Student: The target is a Campylobacter type II toxin-antitoxin system RelE/ParE family toxin: MQIKNAEDLFRLYDFEGDLRLKIRQYLNADTKLLPKINALCLGAEKFKSQATPIYTDTYLLKMGKMSIVYKNFKDKIKIIEIHIF

The starting nanobody, numbered sequentially like the target, is: EVQLLESGGGEVQPGGSLRLSCAASGFTVSSYLMSWYRQAPGKQREWVSTIRKSGKIHYAESVKGRFTISRDNAKNTLYLQMSSLRAEDTAVYYCAKIVLGRRLIQDPSGPPFYWGQGTLVTVKP

Predicted complex (target, then binder):
């Protein structure tokens, strides 16, 4: 599956509304962030056992110098924060 | 420098109680998401409880009704009151500061987790 832009990400993953706006802005400024964001989103779906619960239904997954915060309810995830250091 | 120093661990009989303390320095506990985690021998570290900046409190299902998280802002200290202790609660307990709300682009402020050195709780069989 090929991810070419922010809209491809939004089609595949459920993001909080404010985060969608930030993702568009940052990808317009730096397209090299796209594979990093996609890797985090894939990580949240595929590496659930490696994520750290931080409060009810909410998890933080650290991937090297990057991290993602998401809610997971009945195997549906909603991405609420992305951090790239 | 961020420091977290846990204390209050010890040996206790099943059904007993302990209060753990986490003295914090280098930051204000009420300004961050603060959590307790524990690690039993041979197991991965697991989440126990969190108090959010707003004061909203969350517990893992395994400890609900038995453990109470709180903070004392004047003493800059996080607490975990444990009651009805069971053998499966035996673990090293860790205090954690969790930093959320960072920018999407790299932030030089460092990692999102800061951990204490832990305090051992042993519940006798």
């Amino acid at each position: 599956m090929q991810i070419k832009n922010a809209e491809d990400l939004f089609r595949l993953y459920d993001f909080e509304g404010d985060l969608r706006l930030k993702i568009r802005q940052y990808l317009n400024a730096d397209t090299k962030l796209l594979p990093k964001i996609n890797a985090l989103c894939l990580g949240a779906e595929k590496f659930k056992s490696q994520a750290t619960p931080i409060y009810t239904d909410t998890y933080l997954l650290k991937m090297g110098k990057m991290s993602i915060v998401y809610k997971n309810f009945k195997d549906k995830i909603k991405i609420i924060e992305i951090h790239i250091f | 420098e961020v420091q977290l120093l846990e204390s209050g661990g010890g040996e206790v009989q099943p059904g007993g109680s302990l209060r753990l303390s986490c003295a914090a320095s280098g930051f204000t506990v009420s300004s961050y998401l603060m959590s307790w985690y524990r690690q039993a021998p041979g197991k991965q570290r697991e989440w126990v409880s969190t108090i959010r900046k707003s004061g909203k409190i969350h517990y893992a299902e395994s400890v609900k009704g038995r453990f109470t998280i709180s903070r004392d802002n004047a003493k800059n200290t996080l607490y975990l009151q444990m009651s009805s202790l069971r053998a499966e609660d035996t673990a090293v307990y860790y205090c954690a500061k969790i930093v959320l709300g960072r920018r999407l682009i790299q932030d030089p402020s460092g990692p999102p987790f800061y951990w204490g050195q832990g305090t051992l709780v042993t519940v006798k069989p």

All structures and binding effects here are computed, not measured.

What is the verdict on the binder mutations L104Q/D107I?

Tutor: Detrimental, by prediction. In the parent, our best design so far, Leu104 rests on target Tyr26, while Asp107 grazes target Ile84 and Phe85. Polar glutamine may suit that ring less well, but the variant has no reliable pose to show it.

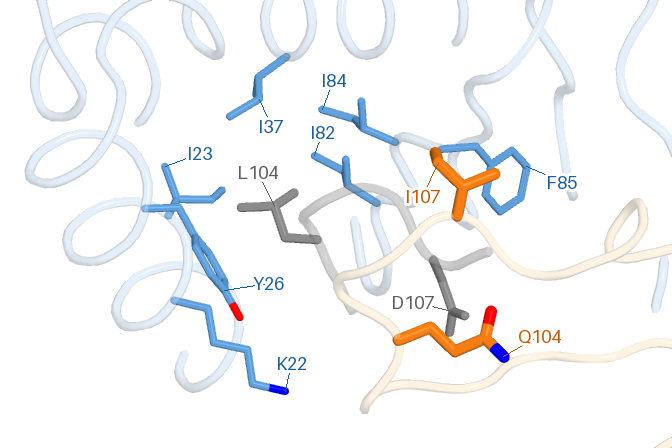
L104Q/D107I on the parent's pose, with old side chains gray, new ones orange, and target residues including Tyr26 and Ile84 blue. Dashes in these pictures mark polar contacts in a single prediction; only those that persist from model to model count as bonds in the text.

Student: How does I98A/L104Y/G110A/F113W affect the bound state?

Tutor: It is predicted to be greatly destabilised. The parent's Ile98 sits against target Ile54, Leu104 against Tyr26, and Phe113 against Thr52 and Leu60, with Gly110 skimming Phe85. Resizing them all could spoil the fit, though the new contacts are uncertain.

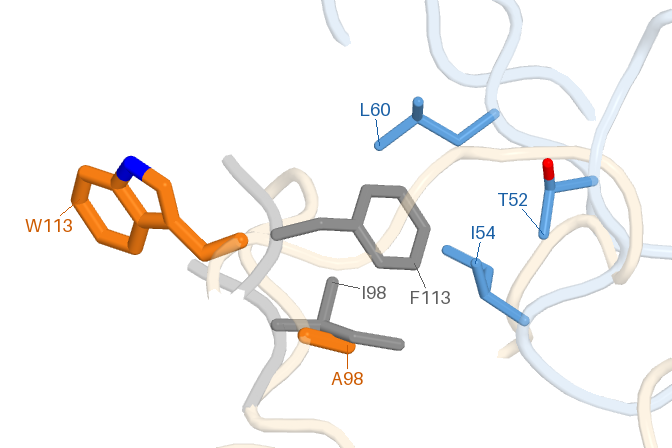
F113W and I98A on the parent's pose, beside target Thr52, Ile54 and Leu60.

Student: Any binding penalty from R52H/I98N/R103N/D107E?

Tutor: Yes, a large predicted penalty, with no trustworthy pose. Binder Arg103 and Asp107 make only glancing contact, so the likelier causes are shortening Arg52, which lies on target Tyr55, and putting polar asparagine beside target Ile54.

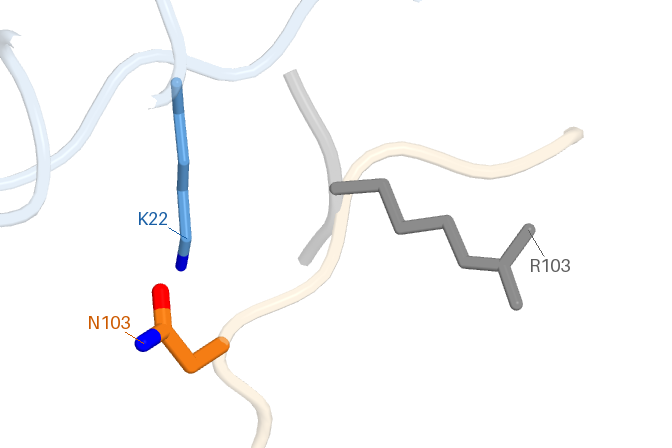
R103N on the parent's pose, near target Lys22.

Student: Should F113G go forward into affinity maturation?

Tutor: No; it is expected to undermine binding. Glycine removes the ring that covers target Thr52 and Leu60. The variant's placement is unclear, but this lone mutation suggests that the patch needs hydrophobic bulk.

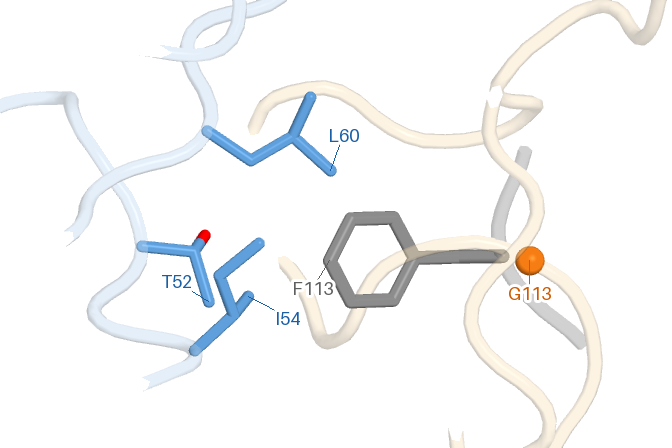
F113G beside target Thr52, Ile54 and Leu60.

Student: Does L100K/L104V/I105D/P111Q lose affinity?

Tutor: Yes, predicted affinity falls. The parent's Leu100 meets target Ile54, Leu104 and Ile105 meet target Tyr26, and Pro111 brushes target Lys62. Charges may be costly at those nonpolar contacts, but without a dependable pose or separate variants, no one mutation takes the blame.

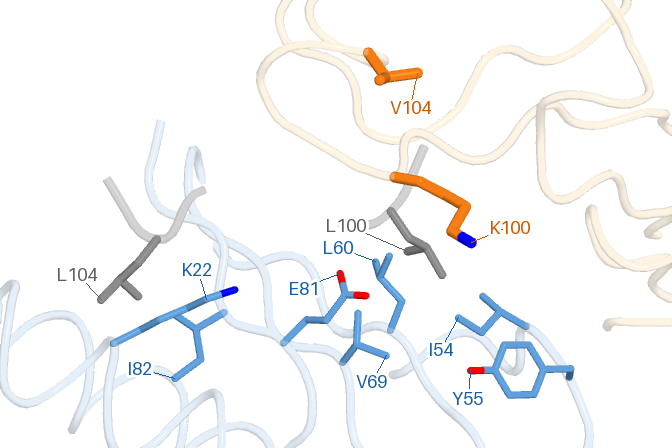
L104V and L100K on the parent's pose, with target Ile54, Glu81 and Ile82.

Student: Would R102I outcompete the parent?

Tutor: No, the prediction is that it would lose. Binder Arg102, in CDR3, lies against target Phe85. Isoleucine lacks arginine's reach and charged tip, either of which could matter; where it settles is unresolved.

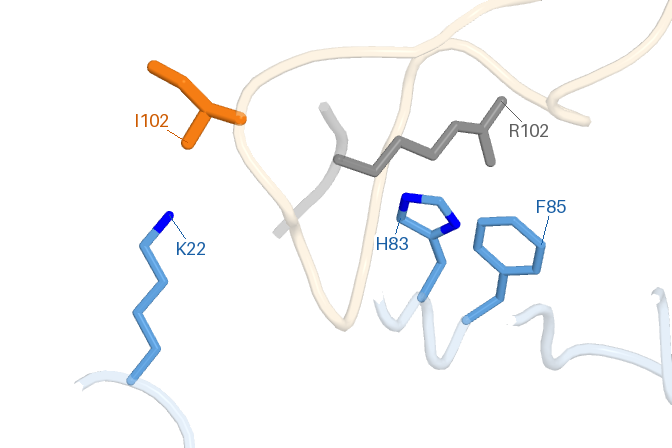
R102I on the parent's pose, near target Lys22, His83 and Phe85.

Student: Your verdict on R52H/I98P/R102Y/Q106F?

Tutor: Strongly detrimental, as modelled. The parent's Arg52, Ile98 and Arg102 contact target Tyr55, Ile54 and Phe85 respectively, while Gln106 just reaches Ile84. No clear pose emerges. Proline may also distort the base of CDR3, since it restricts the backbone and lacks an amide hydrogen.

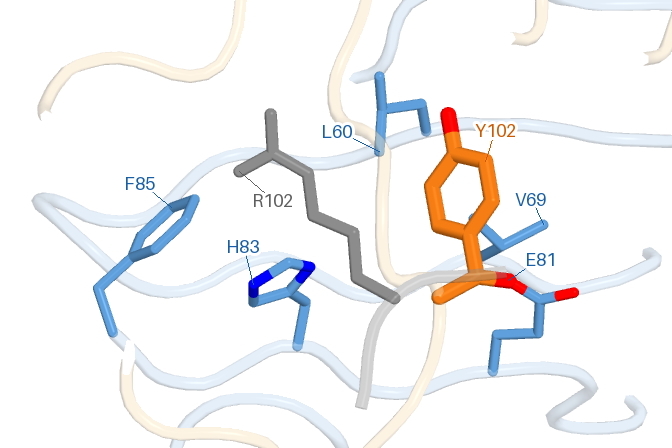
R102Y with target Glu81, His83 and Phe85.

Student: What does L100W do to the bound state?

Tutor: It destabilises the modelled complex. Binder Leu100 fits against Ile54 on a target strand. Tryptophan is hydrophobic too, so its bulk is the plausible problem, although its contacts cannot be assigned.

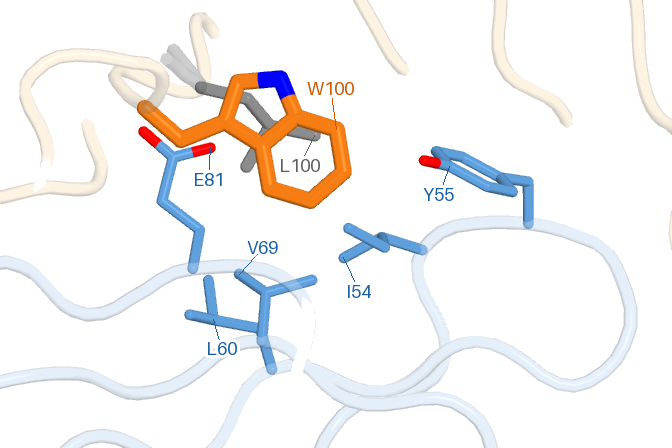
L100W among target Ile54, Leu60 and Val69.

Student: Is there a penalty for L33I/G101D/I105V/P112A?

Tutor: None predicted, and no bonus either, so the parent stays. In CDR1, Ile33 keeps leucine's contact with target Tyr55. Binder residue 101 moves its backbone hydrogen bond from target Glu81 to His83, and Val105 touches target Leu33 and Ile84 as well as Tyr26. Ala112 gives up proline's packing on target Leu60 and Phe85, while binder Pro111 engages target Lys62, Ser67 and His83. Gains and losses seem to cancel.

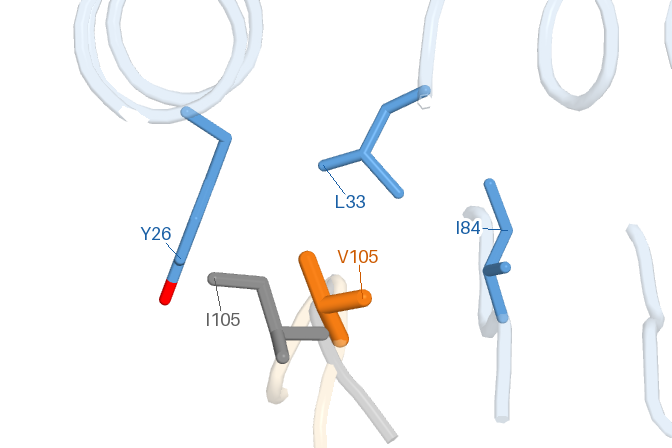
I105V with target Tyr26, Leu33 and Ile84.

Student: Should R102F be carried forward?

Tutor: No; predicted binding weakens. A ring might seem a natural partner for target Phe85, which the parent's Arg102 touches, but no convincing pose results. Since isoleucine also loses here, hydrophobicity alone apparently cannot replace arginine.

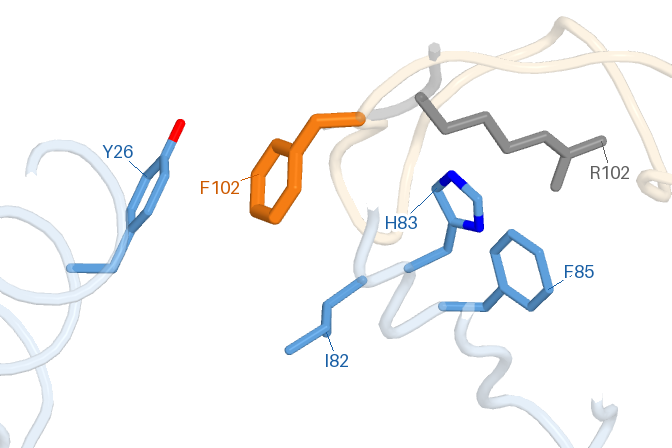
R102F on the parent's pose, near target His83 and Phe85.

Student: Does T50W/R103Y/D107F/G110I cost affinity?

Tutor: Yes, a great deal, by prediction. In CDR2, Thr50 hydrogen-bonds to the backbone of target Ile54 and nestles against Tyr55. Tryptophan removes that hydroxyl and may crowd the site. The other mutations add bulk where the parent only skims target residues 82 to 85. With the new geometry uncertain, any could contribute.

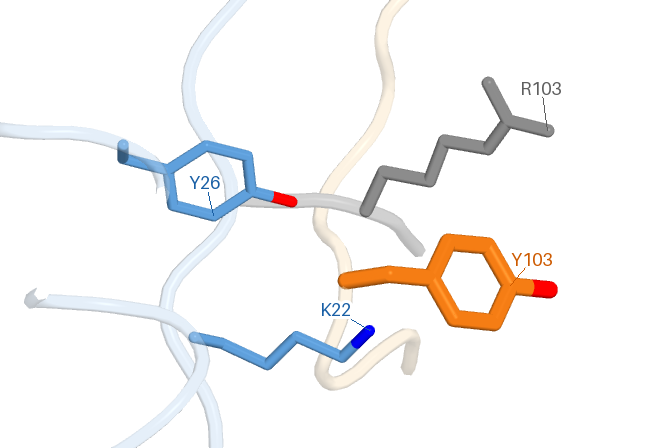
R103Y near target Lys22 and Tyr26.

Student: Would L100I/R103D/I105D/G110D beat the parent to the target?

Tutor: Plausibly not; they are predicted to be evenly matched, and the parent stays. Ile100 keeps the contact with target Ile54 and adds Val69, and binder Phe113 also reaches Ile54. Against that, Asp103 and Asp105 hold no steady contact, losing Ile105's packing on target Tyr26, and binder His58 drops its bond to the backbone of target Thr56. Asp110, like glycine, only grazes target Phe85.

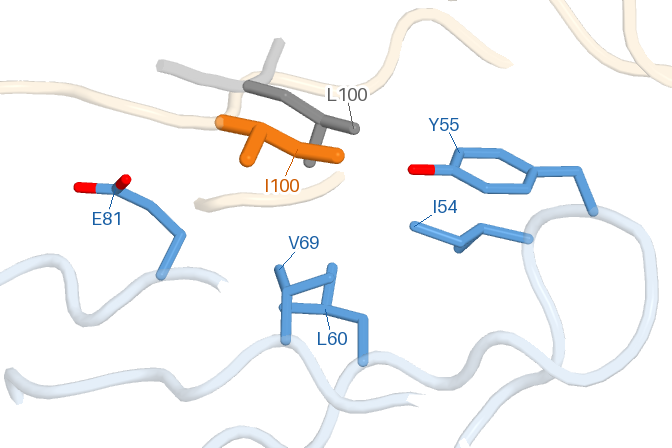
L100I among target Ile54, Leu60 and Val69.

Student: And the verdict on L100T/R103G/Q106Y/D107N?

Tutor: Beneficial, by prediction; it becomes the parent. Thr100 lies against target Glu81 instead of Ile54. Tyr106 and Asn107 turn glancing contacts into packing, the former on target Tyr26, Leu33 and Ile84, the latter on Phe85. Gly103 touches only lightly, but binder Ile105 gains a backbone hydrogen bond with target Ile82. Glycine's flexibility may let CDR3 align with that strand, though this round isolates no mutation.

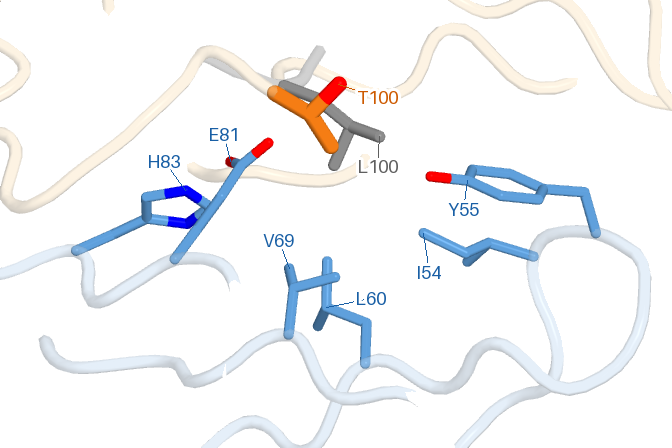
L100T with target Ile54, Val69 and Glu81.

Student: How would you characterise the effect of I105S/Y106Q on the bound state?

Tutor: The modelled complex is stabilised, and both mutations are kept. Ser105 loses isoleucine's packing on target His83 but retains the backbone bonds with Ile82 and Ile84. The restored Gln106 gives up tyrosine's packing and merely brushes target Leu33 and Ile84. Meanwhile, the backbones of binder Gly101 and Gly103 gain hydrogen bonds to target His83 and Ile82 respectively. Backbone pairing may matter more here than side-chain bulk.

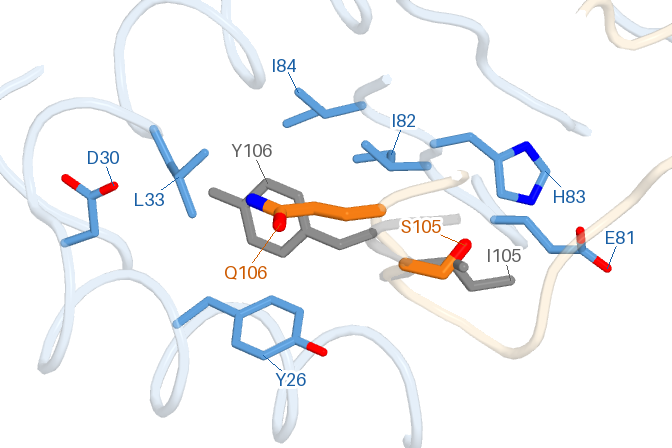
I105S/Y106Q with target Tyr26, Ile82, His83 and Ile84.

Student: Does L104V carry a binding penalty?

Tutor: None; it is a predicted bonus, giving a new parent. Leu104 contacts target Ile23, Tyr26, Ile37 and Ile82, whereas Val104 sits on the target's helical Tyr26 and Leu33. Binder Arg102 now packs against target His83, and Gly103 adds a backbone bond with Ile84. Backbone bonds from binder Gly101, Arg102 and Ser105 to target His83, Lys22 and Ile82 disappear. The shorter side chain may let the loop seat better, though such a mixed exchange does not fully explain the gain.

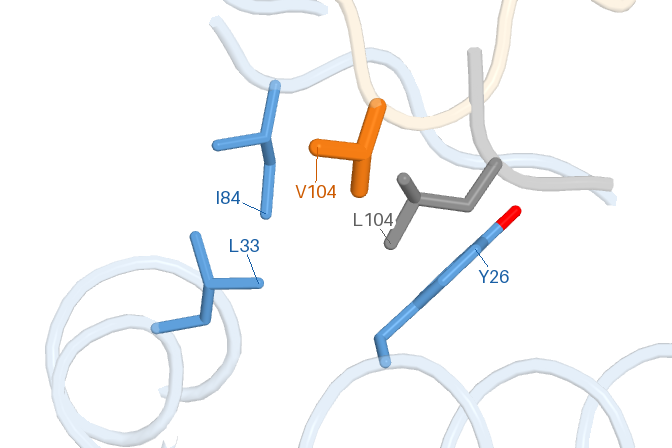
L104V, with the old binder laid onto the new pose, near target Tyr26, Leu33 and Ile84.

Student: Should T100L/R102G/V104L/S105G be adopted?

Tutor: No; it is expected to undermine binding severely. Leu100 returns to target Ile54 and Leu104 to its broader contacts. However, Gly102 loses arginine's hydrogen bond and packing with target His83, Gly105 loses the backbone bond with target Ile84, and Gly103 loses its bond with target Ile82. The extra hydrophobic contact apparently cannot compensate.

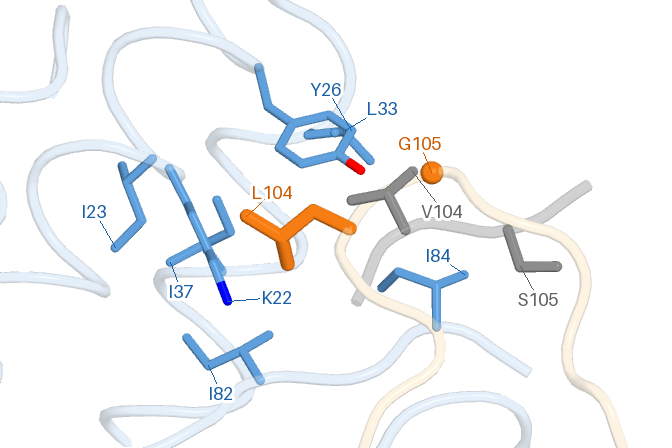
V104L and S105G with target Ile23, Tyr26, Ile82 and Ile84.

Student: Does the R102K variant lose affinity?

Tutor: Yes, computed affinity drops sharply. Arg102 both hydrogen-bonds to and lies against target His83; Lys102 instead makes a backbone bond to target Lys22. Binder Gly103 loses its bond with target Ile84, and Val104 leaves target Leu33 while gaining a backbone bond to Tyr26. The charge is unchanged, so arginine's flat guanidinium group is probably what counts.

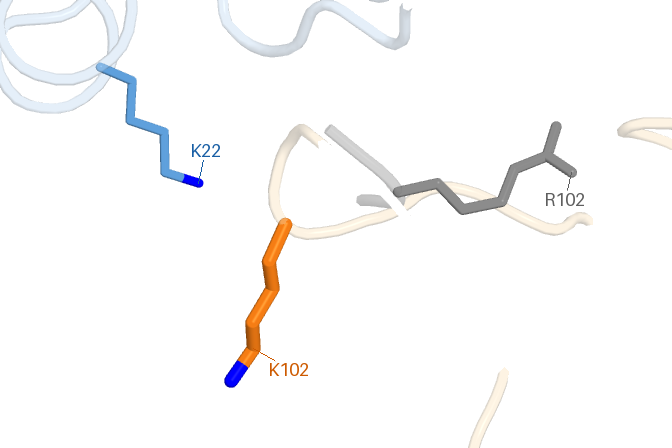
R102K, with the old binder laid onto the new pose, near target Lys22.

Student: Would G101L/R102Y outcompete the parent?

Tutor: No, it is predicted to lose by a wide margin. Leu101 keeps the backbone bond to target Glu81 and leans on His83, but Tyr102 bonds to target Asp18 in place of His83. Despite new contacts with target Tyr26 and Ile82, binder Gly103 again lets go of target Ile84, and Val104 of target Leu33. The resemblance to R102K points to the missing arginine, though leucine may contribute.

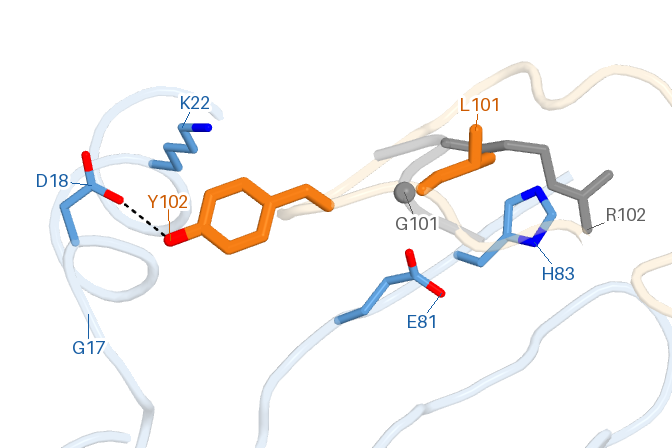
G101L/R102Y, with the old binder laid onto the new pose, near target Asp18, Glu81 and His83.

Student: Which design ranks highest overall?

Tutor: The one carrying L100T/R103G/L104V/I105S/D107N, which has a confidently modelled interface and is predicted to bind far better than the start: EVQLLESGGGEVQPGGSLRLSCAASGFTVSSYLMSWYRQAPGKQREWVSTIRKSGKIHYAESVKGRFTISRDNAKNTLYLQMSSLRAEDTAVYYCAKIVTGRGVSQNPSGPPFYWGQGTLVTVKP

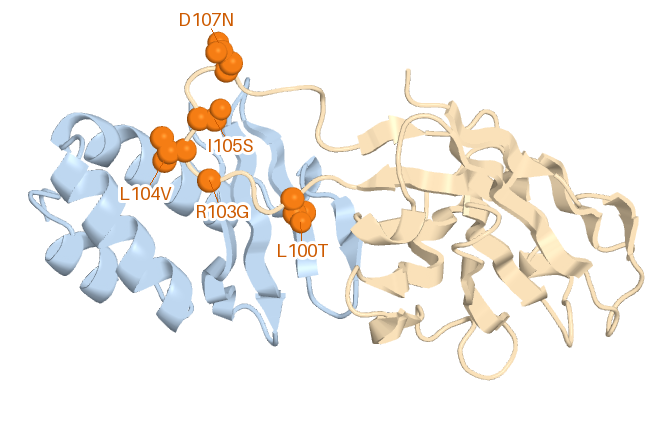
The whole complex, target pale blue and binder pale orange, with side chains that differ from the start as orange spheres.

Student: So what does this target want from a binder?

Tutor: The predictions favor covering target residues 52 to 56 with the framework aromatics Tyr37 and Trp47, aliphatic residues at binder positions 33 and 98, and CDR2's Arg52, His58 and small, hydrogen-bonding Thr50. Binder Pro112 and Phe113 extend that cover over target Leu60, and Pro108 meets target Phe85.

In CDR3, they favor small residues whose backbones can bond along target residues 81 to 84, as Gly101, Gly103 and Ser105 do, with Arg102 on target His83 and compact Val104 on target Tyr26 and Leu33. They disfavor replacing Arg102, even with lysine, removing the ring at 113, and placing tryptophan at 100. Changes at binder positions 50, 52 and 98 also look risky, though these appear only alongside other mutations.